Target, the minimal metalloprotease-like domain of a predicted zinc-dependent protease from Alphaproteobacteria: MTDAARFHDIAQRTVAGFPDPFRTGAQNVLVRVVDWPPQDILHDMQISNPLELTGMYDGVPMTQKSFADPAPFPDTVWLFREPILNEWRDRGDIELDDLIAHVTVHEFAHHFGWSDDDIAAIDRWWE

Starting design, a 63-residue minibinder: MRVDITLEFQDGSERSLDLYFKRQPGPDAEERLKEQAYRLYRKILDRYAGDPRFKALTLRIEN

Backbone model:
């Protein structure tokens, strides 16, 4: 079970394990898994190697969709499956599920401004 | 390495874009990421700078 369903399941369980108040803040954020970073972001940043980008917190409307009067665009944590698998294989010293959870925690942590101590407590706690 | 872009509106609300990058080898990796991040920052700024709700756009690059 290395498909997108596993990634999504691990990410959802990670978020469900956040202690309050962090879990409450995370509940309105969508989690999505795709194989590769979107071409729009790769093009905009001129990234030639998409394996470099393992996750994204997308809270700023940047698509060609109008932002002039959208319904509130839900923030989304994107996990990029092929880059994460590549990092897992390259490291060789970490379980895949732990790497998925790690990327998930860090996308939420940087968005919400969690301290290094907060992150360390959450990474251990969800295990 | 992480790229964090924070969009701030006049009413005090904020939106975030955060990108998590695999650690890159080599002495040029940080400078390359800075250039890539600035391109994205510039594109977002161009989109929002004319919006009367816009207050500020902040770019942070962290290890």
């Amino acid at each position: 079970m290395t498909d997108a369903a596993r990634f999504h399941d691990i990410a959802q369980r990670t978020v469900a394990g956040f202690p309050d108040p962090f879990r409450t803040g995370a509940q309105n954020v969508l989690v999505r898994v795709v194989d590769w970073p979107p071409q729009d972001i790769l093009h905009d940043m001129q990234i030639s190697n998409p394996l470099e980008l393992t996750g994204m917190y997308d809270g700023v409307p940047m698509t060609q969709k109008s932002f002039a009067d959208p319904a509130p665009f839900p923030d989304t944590v994107w996990l990029f499956r092929e880059p994460i698998l590549n990092e897992w294989r390259d490291r060789g010293d970490i379980e895949l599920d732990d790497l998925i959870a790690h990327v998930t925690v860090h996308e939420f942590a940087h968005h919400f401004g969690w301290s290094d101590d907060d992150i360390a407590a959450i990474d251990r706690w969800w295990e | 390495m992480r790229v964090d872009i924070t969009l701030e509106f006049q009413d005090g609300s904020e939106r975030s874009l955060d990108l998590y990058f695999k650690r890159q080898p080599g002495p040029d990796a940080e400078e390359r990421l800075k250039e890539q991040a600035y391109r994205l920052y510039r594109k977002i700024l161009d989109r929002y700078a004319g919006d009367p709700r816009f207050k500020a756009l902040t770019l942070r690059i962290e290890n």

The binder's second strand paired with the target's backbone from Thr54 to Gly59, near target His106, Glu107 and His110. The following binder loop reached target Glu52, Glu87 and Asp90, while the binder's helix covered a largely hydrophobic surface that included target Ile41, Met45, Val60 and Met62. All structures were computed rather than measured, and each mutation's effect was inferred from how a model rated the predicted interface.

Trial 1, R2Q+L40Y, was predicted to bind worse than the starting design, which remained the parent, the design on which mutations were made. Binder Arg2 had hydrogen-bonded to and rested against target His106 and His110, whereas Gln2 reached only the His106 backbone. Binder Tyr40 kept leucine's contacts with target Ile41 and Met45 and added Asp44. Either mutation could have been responsible.

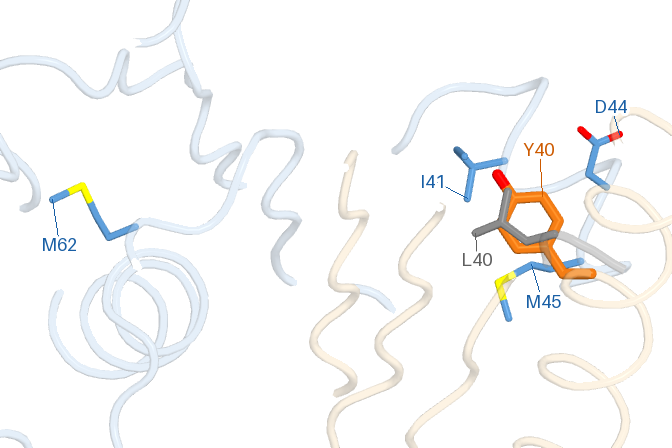
L40Y beside target Ile41, Asp44, Met45 and Met62, with the old side chain gray, the new one orange and target residues blue. The close-ups each come from a single predicted structure, whose polar contacts are dashed; the text goes by what most predictions agree on, which may be fewer bonds.

In trial 2, L40V+Y48F was expected to be a far weaker binder. The shorter Val40 of the binder touched target Met45 but no longer Ile41. Binder Phe48, lacking tyrosine's hydroxyl, lost the hydrogen bond to the target's Pro61 backbone and the contact with Phe67. Both changes plausibly loosened the helix's hold.

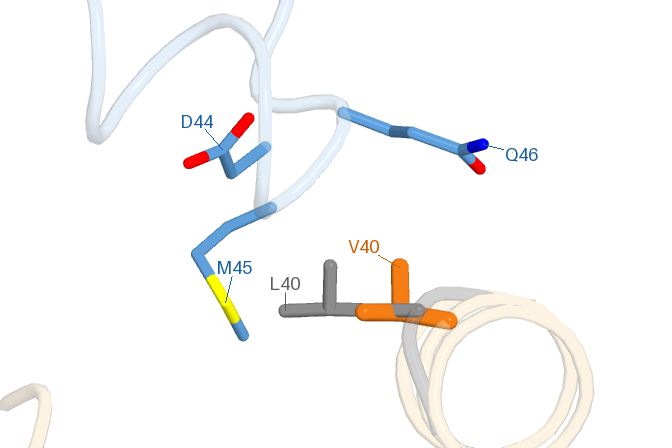
L40V near target Asp44, Met45 and Gln46, with the old binder laid onto the new pose.

K22F+R23V, in trial 3, was predicted to bind better and became the parent. Binder Lys22 had formed a salt bridge with target Asp90 and a hydrogen bond with Asn86. Phenylalanine gave these up, kept the backbone bond to target Glu52, and lay against Glu87, Asp90 and Arg91. Binder Val23 touched target Glu52, where arginine had lacked a steady partner. Charged side chains also offer carbon surfaces, and packing against these may have outweighed the lost polar bonds.

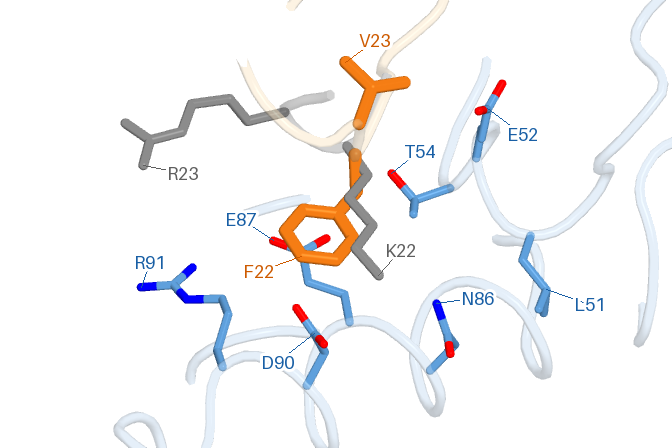
K22F+R23V among target Glu52, Asn86, Glu87, Asp90 and Arg91.

Trial 4 added L17I+Y20D, giving an expected stronger binder that was carried forward. Binder Ile17 kept leucine's target partners, Met56, Asp58 and Val60. Binder Asp20 preserved the backbone pairing with target Thr54 and Gly55, but lost tyrosine's contacts with His102 and Val103 and put a negative charge near Glu107. Binder Leu19 exchanged target Met45 for Ile41. These contacts did not readily explain the gain.

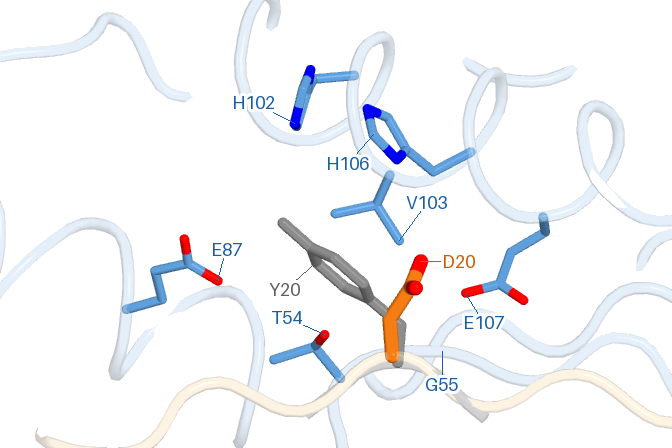
Y20D near target Thr54, Gly55, His102, Val103 and Glu107.

With R2N+E31A+A37G+Y48W, trial 5 was predicted to bind better, and all four mutations entered the parent. Binder Asn2 hydrogen-bonded to target His110, replacing arginine's contacts with His106 and His110. Binder Trp48 kept the hydrogen bond to the target's Pro61 backbone and leaned on Pro61 instead of Val60, a pairing that suits a broad aromatic ring. Binder Ala31 had no steady partner, and Gly37 only grazed target Met45. No single mutation could be credited.

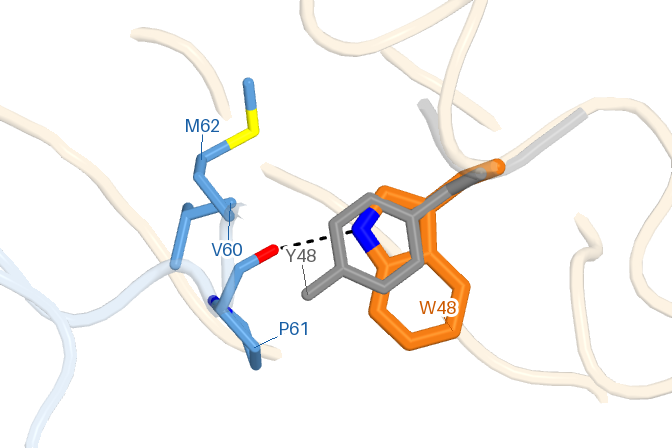
Y48W beside target Val60, Pro61 and Met62.

Trial 6, N2R+D18S, was predicted to bind far worse. The restored binder Arg2 formed a salt bridge with target Asp116 but lacked asparagine's hydrogen bond to His110. Binder Ser18 kept aspartate's contacts. However, the binder shifted, and its Arg15 lost target Gly59 and Asp75 while gaining Asp58. The new salt bridges apparently did not compensate.

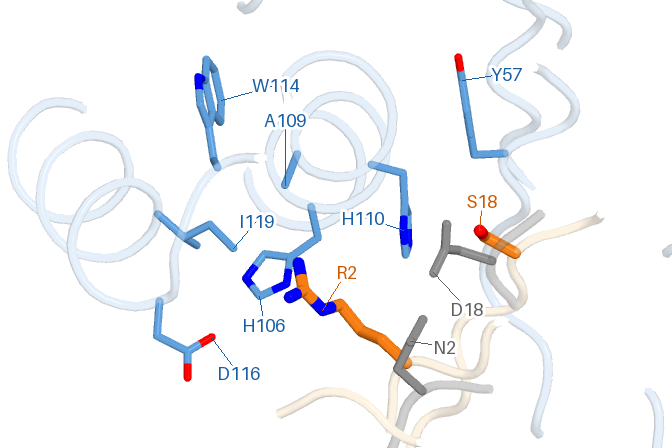
N2R+D18S near target Tyr57, His106, His110 and Asp116.

L40I+R47V made trial 7 a much weaker binder in the prediction. Like valine earlier, binder Ile40 touched target Met45 but missed Ile41, suggesting that branching next to the backbone fitted this position poorly. Binder Val47 also lost the contact that the long arginine had made with target Met62.

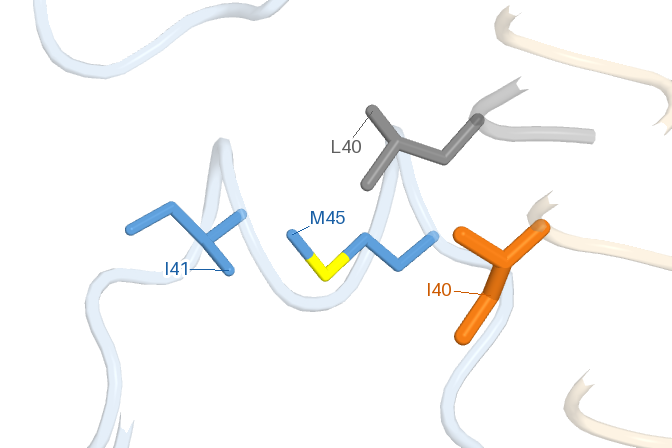
L40I beside target Ile41 and Met45.

Trial 8 combined S16M+F21D+Q36W+W48M and was expected to bind far worse. The variant could not be placed reliably, so its contacts were unknown. In the parent, binder Phe21 had nestled against target Ile47, Glu52 and Leu53, while binder Gln36 and Trp48 had hydrogen-bonded to the target's backbone. Putting a charge into the largely nonpolar site of Phe21 was one plausible cause.

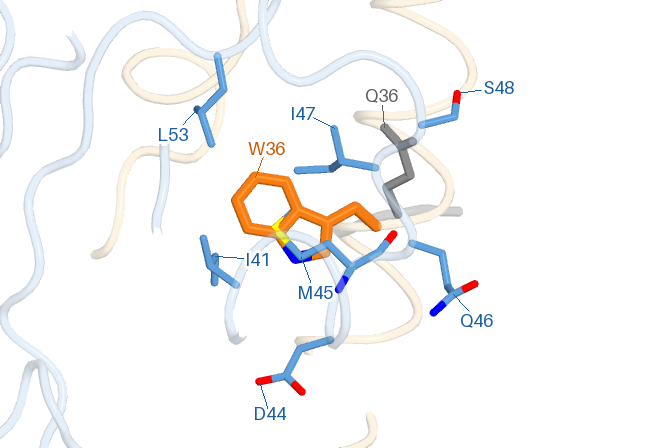
Q36W near target Met45, Gln46 and Ile47, with the variant laid onto the parent's pose.

For I17V+R39K, trial 9, the prediction was much worse binding. The smaller binder Val17 touched target Met45 instead of Val60, keeping Met56 and Asp58. Binder Lys39 lost arginine's packing against target Met45 and Gln46. Even these conservative mutations therefore removed contacts.

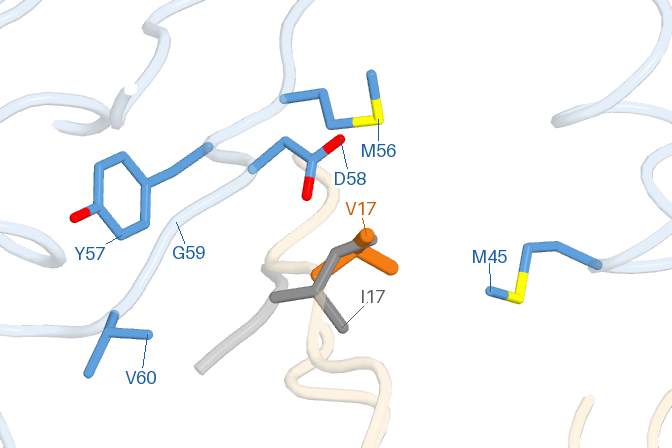
I17V among target Met45, Met56, Asp58 and Val60.

Trial 10, L7P+K43E, gave an expected far weaker binder. Binder Lys43 had formed a salt bridge with target Asp44 and touched Met62, whereas glutamate set a like charge beside Asp44. Binder Leu7 had only brushed the target, but proline lacks a backbone amide hydrogen and may have disrupted the binder's first strand.

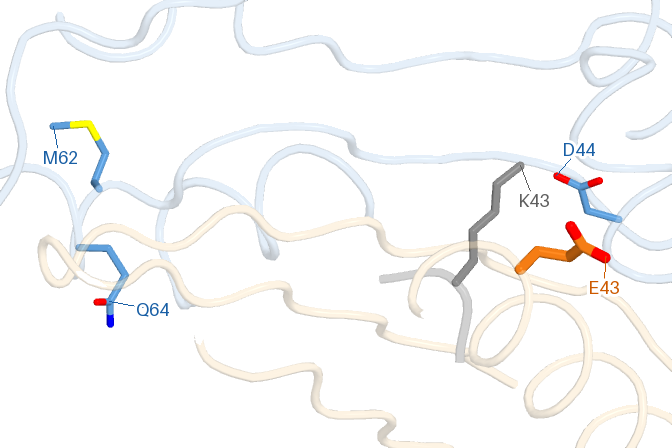
K43E near target Asp44, Met62 and Gln64.

In trial 11, F21L+F22Y+V23I+Q36E was predicted to bind much worse. Binder Leu21 no longer reached target Ile47, binder Ile23 and Glu36 had no steady partners, and the pose moved. Binder Tyr22 kept phenylalanine's contacts and added a hydrogen bond to target Asp90, which was apparently too little to offset the losses.

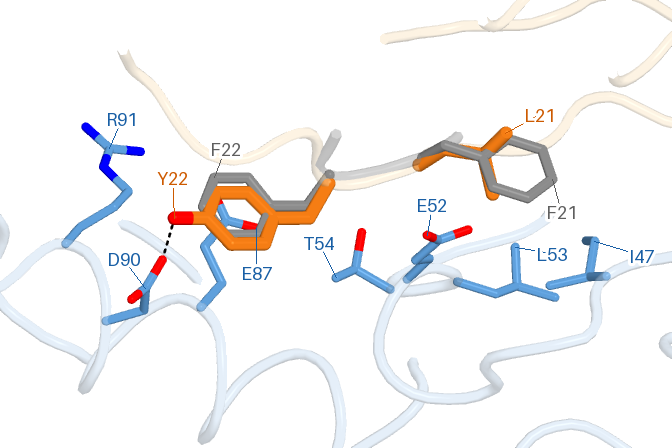
F21L+F22Y among target Ile47, Glu52, Leu53, Glu87, Asp90 and Arg91.

Trial 12, F22Y+K43R, left predicted binding about the same, and the parent was kept. Binder Tyr22 again hydrogen-bonded to target Asp90, while binder Arg43 retained the salt bridge with target Asp44 but lost Met62. Preserving the ring and the positive charge seemed sufficient, which pointed to the other mutations as the likelier problem in trial 11.

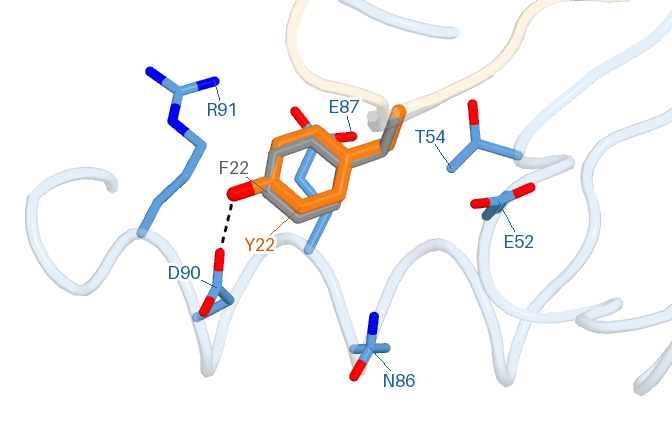
F22Y beside target Glu52, Glu87, Asp90 and Arg91.

F22P+W48F, in trial 13, was expected to be a far weaker binder. No trustworthy pose emerged. Judging from the parent, binder Pro22 would have removed the aromatic packing and could have broken the backbone bond to target Glu52. The side chain of binder Phe48 had no donor for the target's Pro61 backbone.

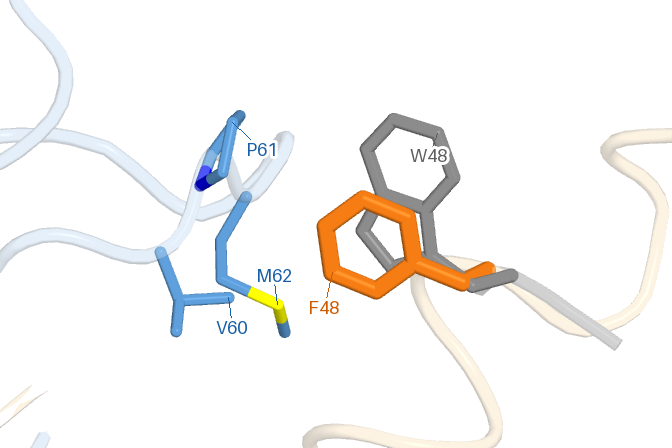
W48F near target Val60, Pro61 and Met62, with the variant laid onto the parent's pose.

Trial 14 introduced D18M+L40M and was predicted to bind worse. Binder Met18 added packing against target Tyr57, and binder Met40 kept target Ile41 and Met45, so the mutated residues' contacts did not explain the decline. Losses elsewhere may have mattered, as binder Asn2, Ile17 and Leu19 parted from target His110, Val60 and Ile41, respectively.

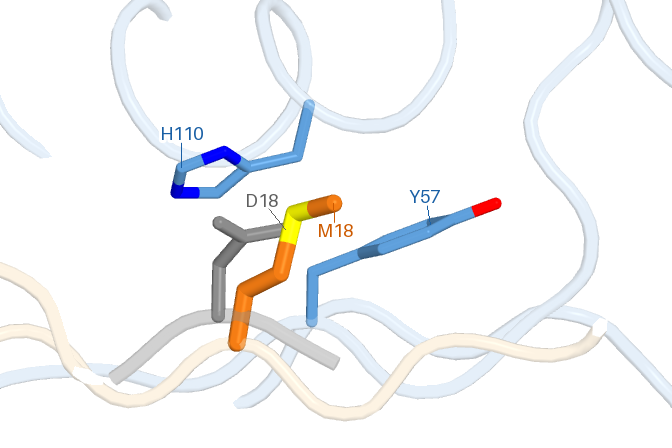
D18M beside target Tyr57 and His110.

With L19M+L40I, trial 15 was expected to bind far worse. Both binder leucines had touched target Ile41, and neither replacement did. Binder Gln36 and Arg39 also stopped packing against target Met45. This patch seemed to demand a particular shape as well as hydrophobicity.

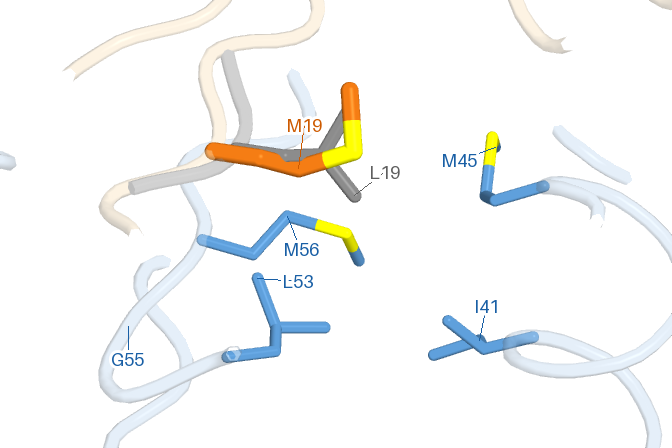
L19M among target Ile41, Met45, Leu53 and Met56.

Trial 16, F22L+Q36I, was predicted to be a much weaker binder, and its placement was too uncertain to assign contacts. Binder Leu22 lacked the ring that had spanned target Glu87, Asp90 and Arg91. Binder Ile36 could not offer glutamine's side-chain hydrogen bond to the target's Gln46 backbone. Either loss might have contributed.

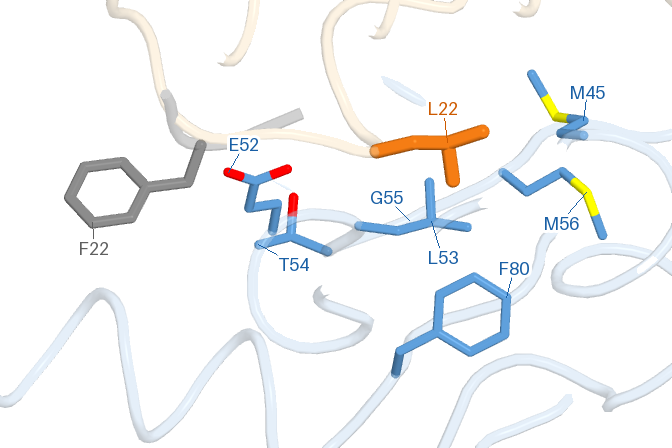
F22L with target Glu52, Leu53, Thr54 and Met56, the variant laid onto the parent's pose.

In trial 17, D18S+R32M+K43R+I44E was predicted to bind far worse. Binder Met32 lost arginine's salt bridge with target Glu52, and binder Glu44 lost isoleucine's hydrophobic contacts with target Val60 and Met62. The pose shifted, although binder Ser18 kept its contacts and Arg43 added a salt bridge to target Asp40. Since K43R had been tolerated in trial 12, the other mutations were likelier causes.

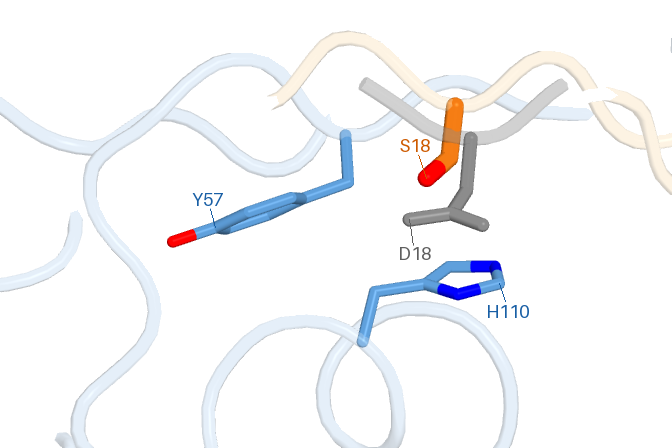
D18S beside target Tyr57 and His110.

The best design was the parent from trial 5, carrying R2N+L17I+Y20D+K22F+R23V+E31A+A37G+Y48W. It had a confidently modelled interface and was predicted to bind far better than the starting design.

Final design: MNVDITLEFQDGSERSIDLDFFVQPGPDAEARLKEQGYRLYRKILDRWAGDPRFKALTLRIEN

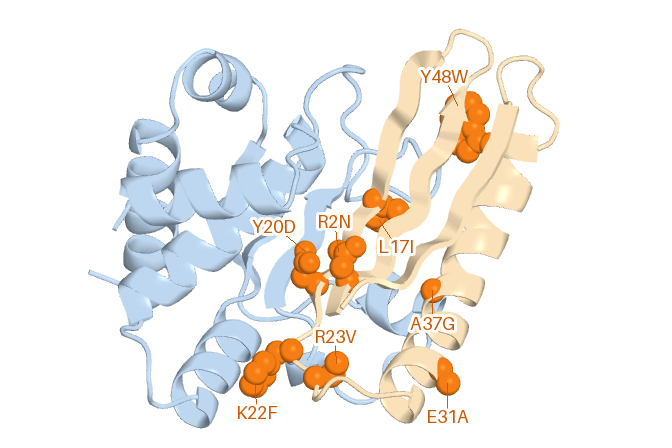
The final complex, with the target pale blue, the binder pale orange and side chains that differ from the start as orange spheres.

The predictions favored a binder whose backbone paired with the target through positions 16, 18, 20 and 22, supported by closely fitting hydrophobic side chains. Binder Ile17, Leu19, Phe21, Leu40 and Ile44 together covered target Ile41, Met45, Ile47, Leu53, Met56, Val60 and Met62. Around this core, they favored phenylalanine or tyrosine at binder position 22, against target Glu87, Asp90 and Arg91, and an aromatic hydrogen-bond donor at 48, facing target Pro61. Lysine or arginine at binder position 43 suited target Asp44. The best design also used binder Asn2 and Gln36 for hydrogen bonds, Arg15 and Arg32 for salt bridges, and Arg39 and Arg47 for packing.

The predictions disfavored designs that replaced binder Leu40, especially with valine or isoleucine, put acids at 21, 36, 43 or 44, or placed proline at 7 or 22. Because every trial changed several residues, each of these preferences remained an inference from combinations.